# Editing a minibinder against a Bacteroidota acylphosphatase

The target is an acylphosphatase from Bacteroidota: MAQRSVHIIVTGRVQGVGYRWFVTQKAADYKITGWVRNLPDQNIEIVAHGTKPDMEVFIDWVKIGPTRARVLSVSVSDFVTESIPDSFSVR

The starting minibinder is: QEEDDDEEDDEDDIRKLELYLRIIEKELIRKVGVNERLARQVVRELRSTPEFQEFRRAIRRGDYRRAYRAGRRLYRAALAILERRRERQ

Backbone model:
């Protein structure tokens, strides 16, 4: 299976709404490794690694967010890395 | 101030519902092996089900625990629709 590594920035009303927990749960569901954190500018930052089909669905979940979130935009940038973590964490 | 109760004012909820339906479509293709045309037909029919209306209400209320449960039932409804469509062929 082809691997993807992506850097994601989520904007909107996305902090204080359970977003990081939501992302952690979806990462487990789709075998995504990496991390999620709050940014000082009120955005969410995600680095995610997984197979292409799993990643495509994971990104759709990121675009939804938890029900209390209002996601205004999701910026996805692919990158190449040889350093793939074996877990998904909150930073 | 009563606009917050009007479903027409919830553009974000509509966007989320469409993304959920797209996820179900992709899951049918990915896990069940359904072709894209059939997956879209199943999802189109799904919009008319009580499971979809329950899910829509949970999203509108911001109740993520109820939305999660309703989403699982929605996916099972999609599988049921798919099974009925395959039996007619």
């Amino acid at each position: 299976m082809a691997q993807r590594s992506v850097h994601i920035i989520v904007t909107g009303r996305v902090q204080g709404v359970g977003y990081r927990w939501f992302v952690t749960q979806k990462a487990a569901d789709y075998k995504i490794t990496g991390w999620v954190r709050n940014l000082p500018d009120q955005n969410i930052e995600i680095v995610a690694h997984g197979t292409k089909p799993d990643m495509e669905v994971f990104i759709d979940w990121v675009k939804i967010g938890p029900t209390r979130a209002r996601v205004l935009s999701v910026s996805v940038s692919d990158f190449v890395t040889e350093s793939i973590p074996d877990s998904f964490s909150v930073r | 101030q009563e606009e917050d109760d009007d479903e027409e004012d919830d553009e974000d909820d509509i966007r989320k519902l469409e993304l959920y339906l797209r996820i179900i479509e992709k899951e049918l293709i990915r896990k069940v092996g359904v072709n894209e045309r059939l997956a879209r037909q199943v999802v189109r029919e799904l919009r008319s089900t009580p499971e979809f209306q329950e899910f829509r209400r949970a999203i509108r209320r911001g109740d993520y625990r109820r939305a999660y449960r309703a989403g699982r039932r929605l996916y099972r409804a999609a599988l049921a629709i798919l099974e009925r469509r395959r039996e007619r062929q």

All structures and changes in binding described here come from computation, not experiment.

## Helix 1 and helix 4

What does K16E do in the binder's first helix? It makes a far poorer predicted binder and is dropped. K16 donates hydrogen bonds to the backbone of the target's T67 and A69, whereas the edited design has no reliable pose. Backbone carbonyls need a donor, and a negatively charged glutamate cannot supply one, which probably explains the loss.

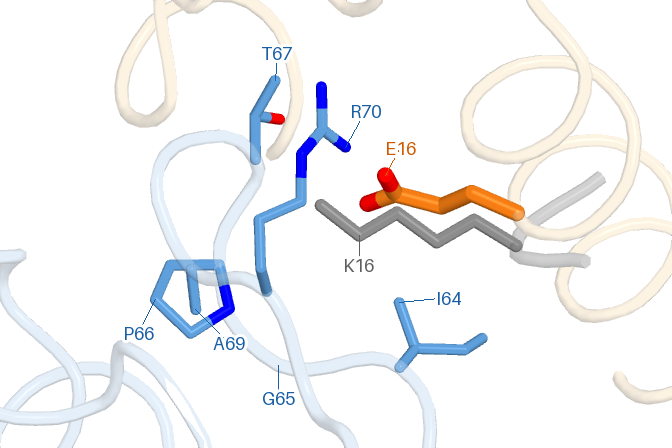
K16E beside the target's I64 to T67, A69 and R70, with the old side chain gray, the new one orange and the target's residues blue. The close-ups each come from a single predicted structure, whose polar contacts are dashed; the text goes by what most predictions agree on, which may be fewer bonds.

How does K16R+K26E, both in helix 1, compare? The pair scores far below the starting design and is discarded. The binder's K26 normally rests on the target's V57 and forms a salt bridge with D60, so glutamate would bring like charges together. Arginine at 16 can still donate hydrogen bonds, but it is bulkier. The model finds no dependable placement, and the blame cannot be divided between the edits.

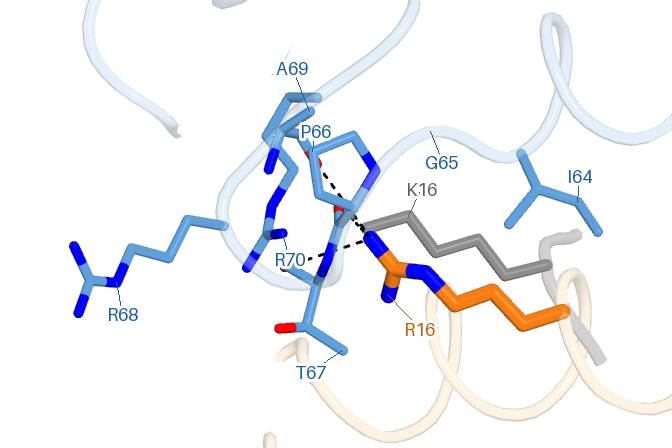
K16R and the target's residues from I64 to R70.

What happens when Y20M+Y64Q replaces tyrosines in helices 1 and 4? The result is a far better predicted binder and becomes the working design. Y20 lay against the target's W61 and I64, while M20 keeps only W61. The binder's Y64 simply leaned on the target's T67. Q64 packs against P66 and hydrogen bonds with both the side chain and backbone of T67, also using its own backbone.

Glutamine's amide can donate and accept, which seems to suit this polar loop, though the pair shares the credit. The gain comes despite the binder's R30 losing its packing on the target's Y30.

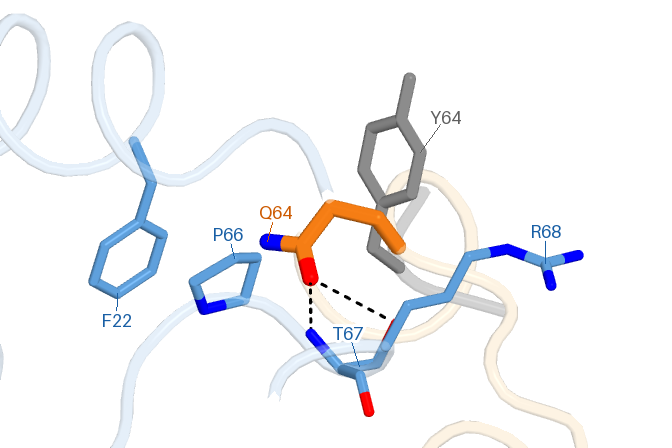
Y64Q with the target's F22, P66, T67 and R68.

## The middle of helix 1 and its neighbors

Where does M20Y+E27M, both in helix 1, leave the design? It scores far below the working design and is set aside. The restored tyrosine touches the target's I64 as well as W61, but M27 only grazes the target's Y30, to which E27 was hydrogen bonded. The binder's R30 also trades its salt bridge with the target's D54 for a hydrogen bond to the P53 backbone. Those polar losses may contribute, as may the fit of the ring.

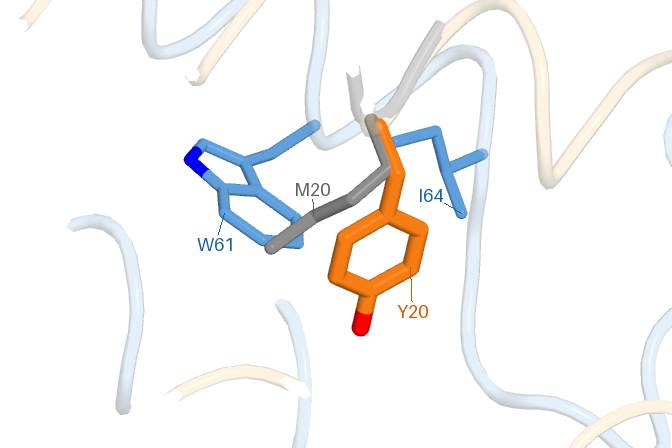
M20Y next to the target's W61 and I64.

What about K26P in helix 1 together with A67E in helix 4? K26P+A67E is a much poorer predicted binder, with no trustworthy pose, and neither edit stays. Proline removes the lysine that met the target's V57 and D60, and it tends to disrupt helices. The binder's A67 only brushed the target's T67, and a larger, charged residue could be awkward there. Either edit might be responsible.

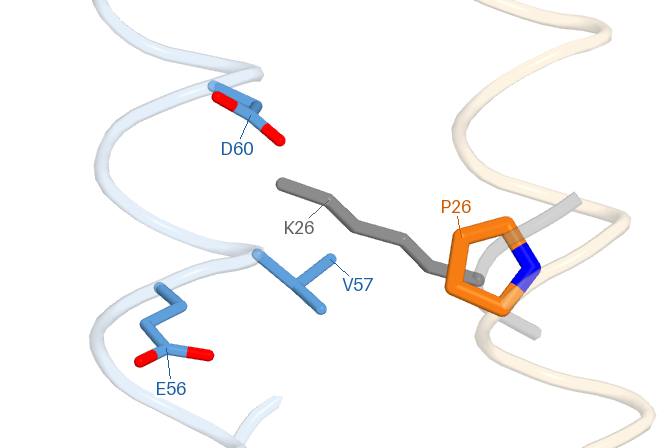
K26P facing the target's E56, V57 and D60.

How does K26R+D63Y, in helix 1 and the loop before helix 4, fare? It scores below the working design and is not kept. R26 preserves lysine's contacts with the target's V57 and D60 and adds a salt bridge to E56. The binder's D63 had a faint contact with the target's T67, and Y63 has no lasting one. The contacts do not explain the decline, but they show that an added salt bridge need not improve a prediction.

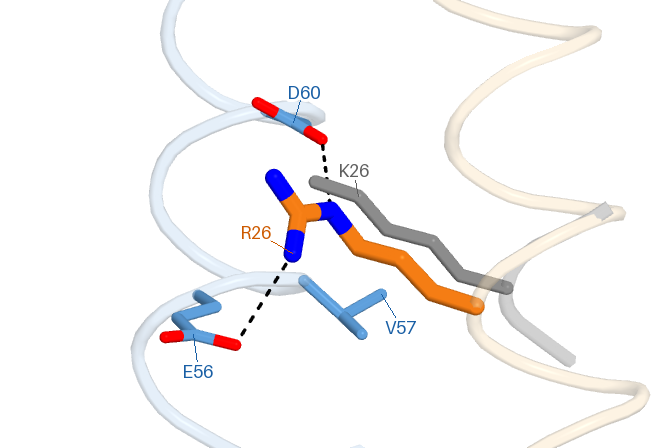
K26R with the target's E56, V57 and D60.

Does E25A, on its own in helix 1, change anything? It gives a better predicted binder and joins the working design. Neither glutamate nor alanine at this position has a steady contact with the target, so any explanation is indirect. Alanine favors helices and may steady the one that carries most of the interface.

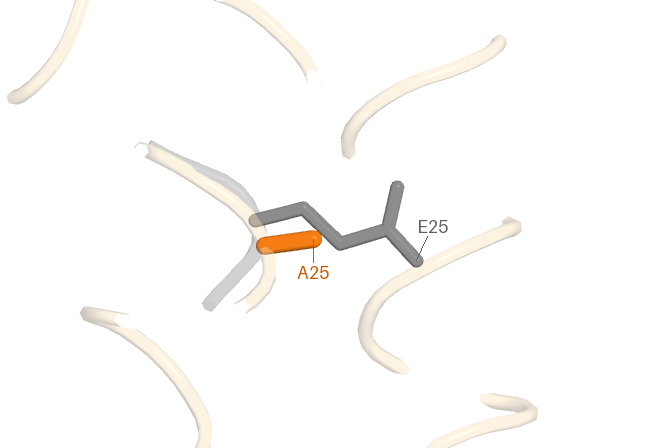
E25A, with no target residue close enough to be drawn.

What comes of D12N+M20Y, both in helix 1? This round scores far below the working design, and both edits are dropped. The binder's D12 lightly touches the target's A69, R70 and V71, and N12 lightly touches A69 and R70. Y20 again adds I64 to its packing on W61, while the binder's K16 gains a hydrogen bond to the target's P66 backbone. Removing a negative charge near R70 could hurt, and so could the returning tyrosine, but the contacts give no clear cause.

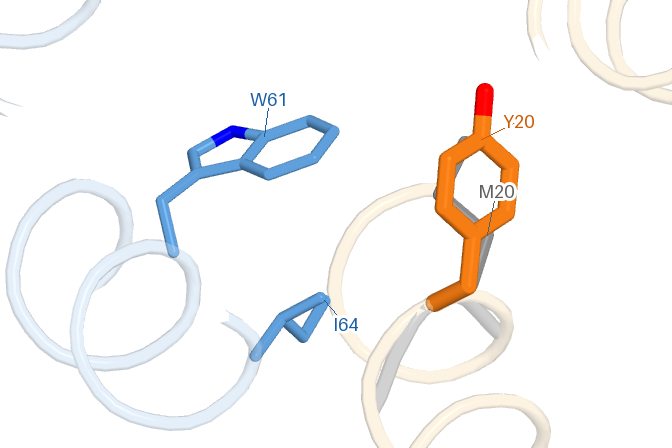
M20Y against the target's W61 and I64.

## Helices 3 and 4

What is the effect of F55L+G71Y, in helices 3 and 4 respectively? The pair scores above the working design and is carried forward. The binder's position 55 makes no steady target contact as either residue. Its G71 made none either, but Y71 reaches the target's W61, and M20 now packs on I64 too. Covering more of the tryptophan with an aromatic ring is a plausible benefit, although F55L may also help from within the binder.

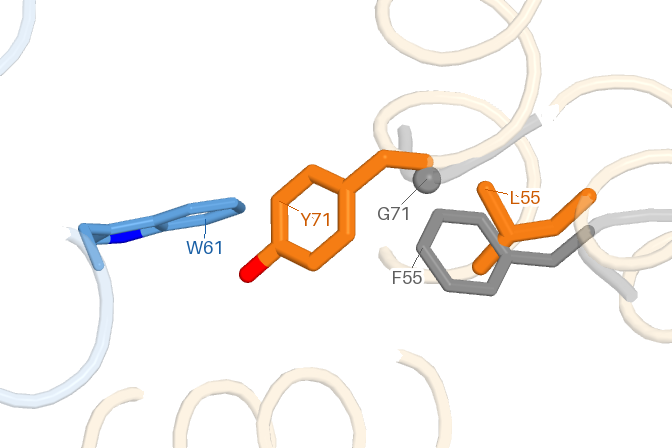
G71Y and F55L, with the target's W61.

How does histidine compare with glutamine in helix 4, in Q64H? It makes a poorer predicted binder, so Q64 stays. H64 still packs against the target's P66 but loses all of glutamine's hydrogen bonds with T67. Since this edit comes alone, it is good evidence that Q64 matters. The flexible amide probably reaches partners that a rigid ring cannot.

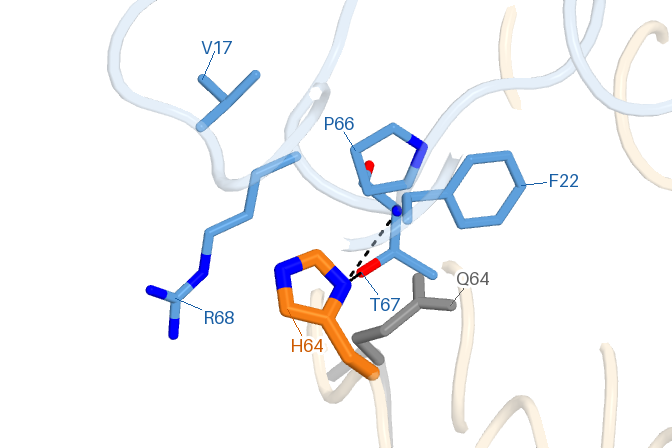
Q64H among the target's V17, F22, P66, T67 and R68.

## Along the target's helices

What follows from I23V+E27L in helix 1? The design scores about level with the working design, which stays as it is. The shorter V23 keeps the target's D60 and W61 but loses V57. L27 only skims the target's Y30, where E27 both packed and hydrogen bonded. Elsewhere, the binder's K16 swaps its hydrogen bond to T67 for packing, and R30 gains a hydrogen bond to the target's P53 backbone. The bond from E27 therefore seems dispensable in this setting.

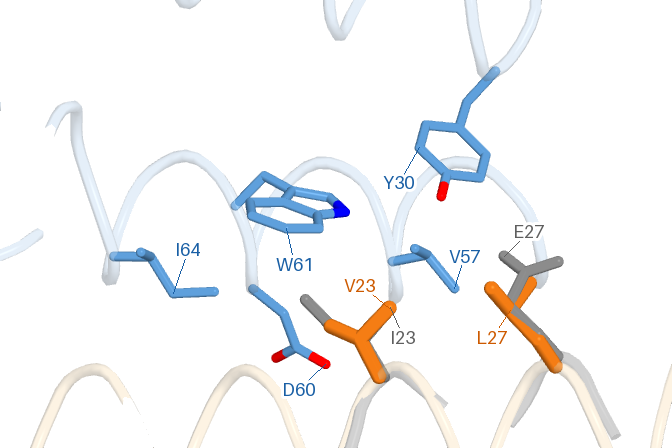
I23V and E27L with the target's Y30, V57, D60, W61 and I64.

And how does M20Y+I23V, in the same helix, turn out? It is neither a better nor a poorer predicted binder, and it is not adopted. Y20 packs on the target's W61 and I64 just as M20 does, while V23 keeps V57 and W61 but loses D60. The binder's Q64 gains contact with the target's F22, and K16 loses its packing on I64.

Tyrosine at 20, part of two large earlier drops, is evidently tolerated here. The smaller valine may make room for it, or the binder's Y71 may have changed its surroundings.

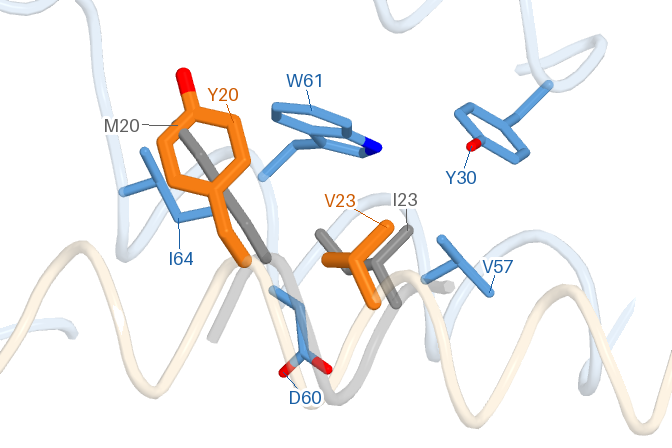
I23V and M20Y near the target's Y30, V57, D60, W61 and I64.

## Around the target's P66 to A69 loop

What does I59Q+G62N, in helix 3 and the following loop, bring? It scores roughly the same as the working design and is passed over. The binder's I59 scarcely met the target's T67, whereas Q59 packs against it and hydrogen bonds to its backbone. G62 used its own backbone to bond with T67 and R68. N62 keeps the T67 bond and packs on both residues.

The binder's K16 gains a bond to the P66 backbone, but Q64 loses the one from its own backbone to T67. Gains and losses around this loop may simply cancel.

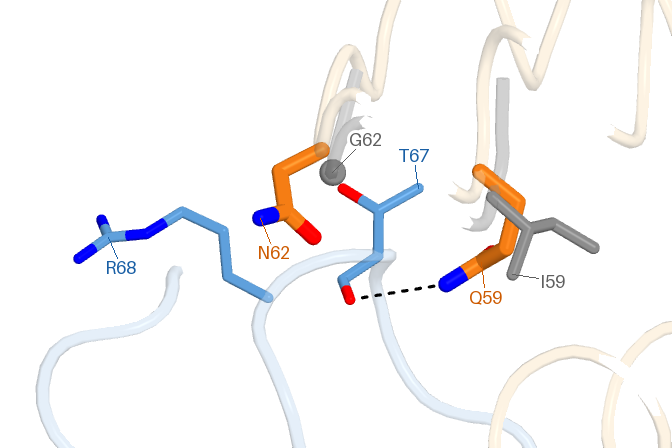
G62N and I59Q beside the target's T67 and R68.

How do the helix 1 edits K16R+L19D perform? They yield a poorer predicted binder and are dropped. R16 extends lysine's hydrogen bonding to the backbone of the target's I64, G65 and P66, but it sits near the like-charged R70. L19 packed on the target's K63 and I64, and D19 retains only I64. The salt bridge to R70 shifts from the binder's D9 to D12, R15 loses its bond to the K63 backbone, and I23 leaves V57.

Charge repulsion, or an aspartate against a hydrophobic surface, could outweigh the added bonds. Arginine at 16 does allow a pose here, which casts more suspicion on K26E in the earlier pairing.

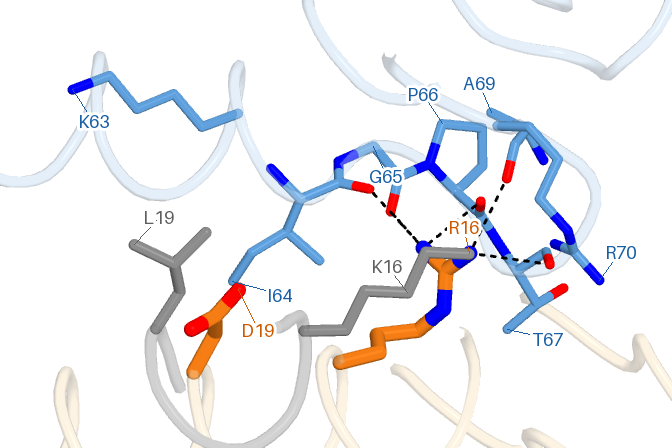
K16R and L19D with the target's K63 to T67, A69 and R70.

## The edges of the interface

What do the conservative edits E27Q+D63E, in helix 1 and the loop before helix 4, amount to? The pair scores on a par with the working design and is not taken up. Q27 gives up the hydrogen bond and packing on the target's Y30, only grazing Y30 and V57. E63 touches the target's T67 as faintly as D63 did. Again, the binder's E27 appears replaceable.

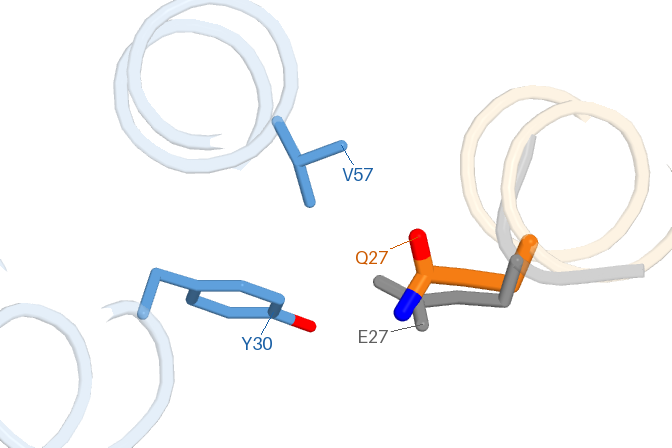
E27Q near the target's Y30 and V57.

What happens when R22A shortens a side chain in helix 1? The design is about as good a predicted binder as before, and R22 remains. This arginine formed a salt bridge with the target's D60 in the starting design, but it hardly touches D60 in the working design. Alanine has no steady contact, so there is apparently little to lose.

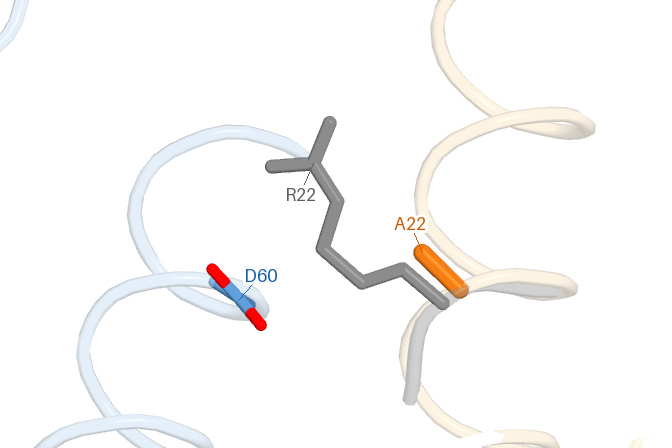
R22A with the target's D60.

## The resulting design

The best design carries Y20M+E25A+F55L+Y64Q+G71Y. It is a far better predicted binder than the start, and its interface is modelled with confidence.

Its sequence is: QEEDDDEEDDEDDIRKLELMLRIIAKELIRKVGVNERLARQVVRELRSTPEFQELRRAIRRGDQRRAYRAYRRLYRAALAILERRRERQ

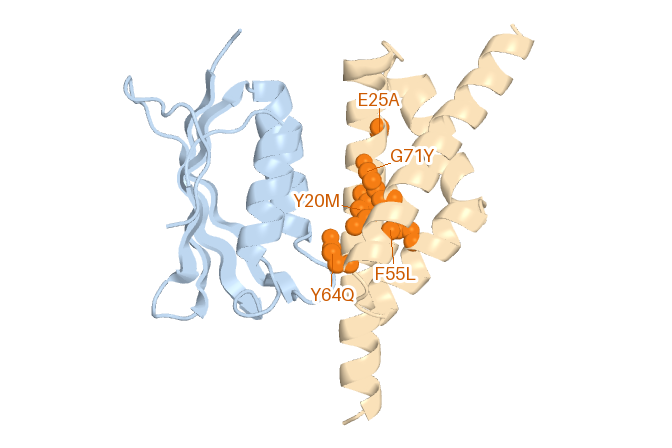
The whole final complex, with the target pale blue, the binder pale orange and the side chains that differ from the start as orange spheres.

## What this target wants from a binder

At the target's P66 to A69 loop, the predictions favor well-placed hydrogen bonding: lysine at binder position 16 and glutamine at 64, supported by the backbone of G62. Glutamate at 16 and histidine at 64 each score lower on their own.

Over the target's V57, W61 and I64, they favor hydrophobic cover from the binder's L19, M20, I23 and Y71. Valine is tolerated at 23 in the pairs tried, while tyrosine at 20 depends on its context.

Around that patch, the favored design matches charges: the binder's K26 meets the target's D60, R30 meets D54, and D9 meets R70, with D12 alongside. Acid or proline at 26, aspartate at 19 and asparagine at 12 warrant caution, though each was tried only with another edit.

Binder positions 22 and 27 appear more forgiving, and alanine is favored at 25, away from the target. Extra contacts alone do not ensure better predicted binding.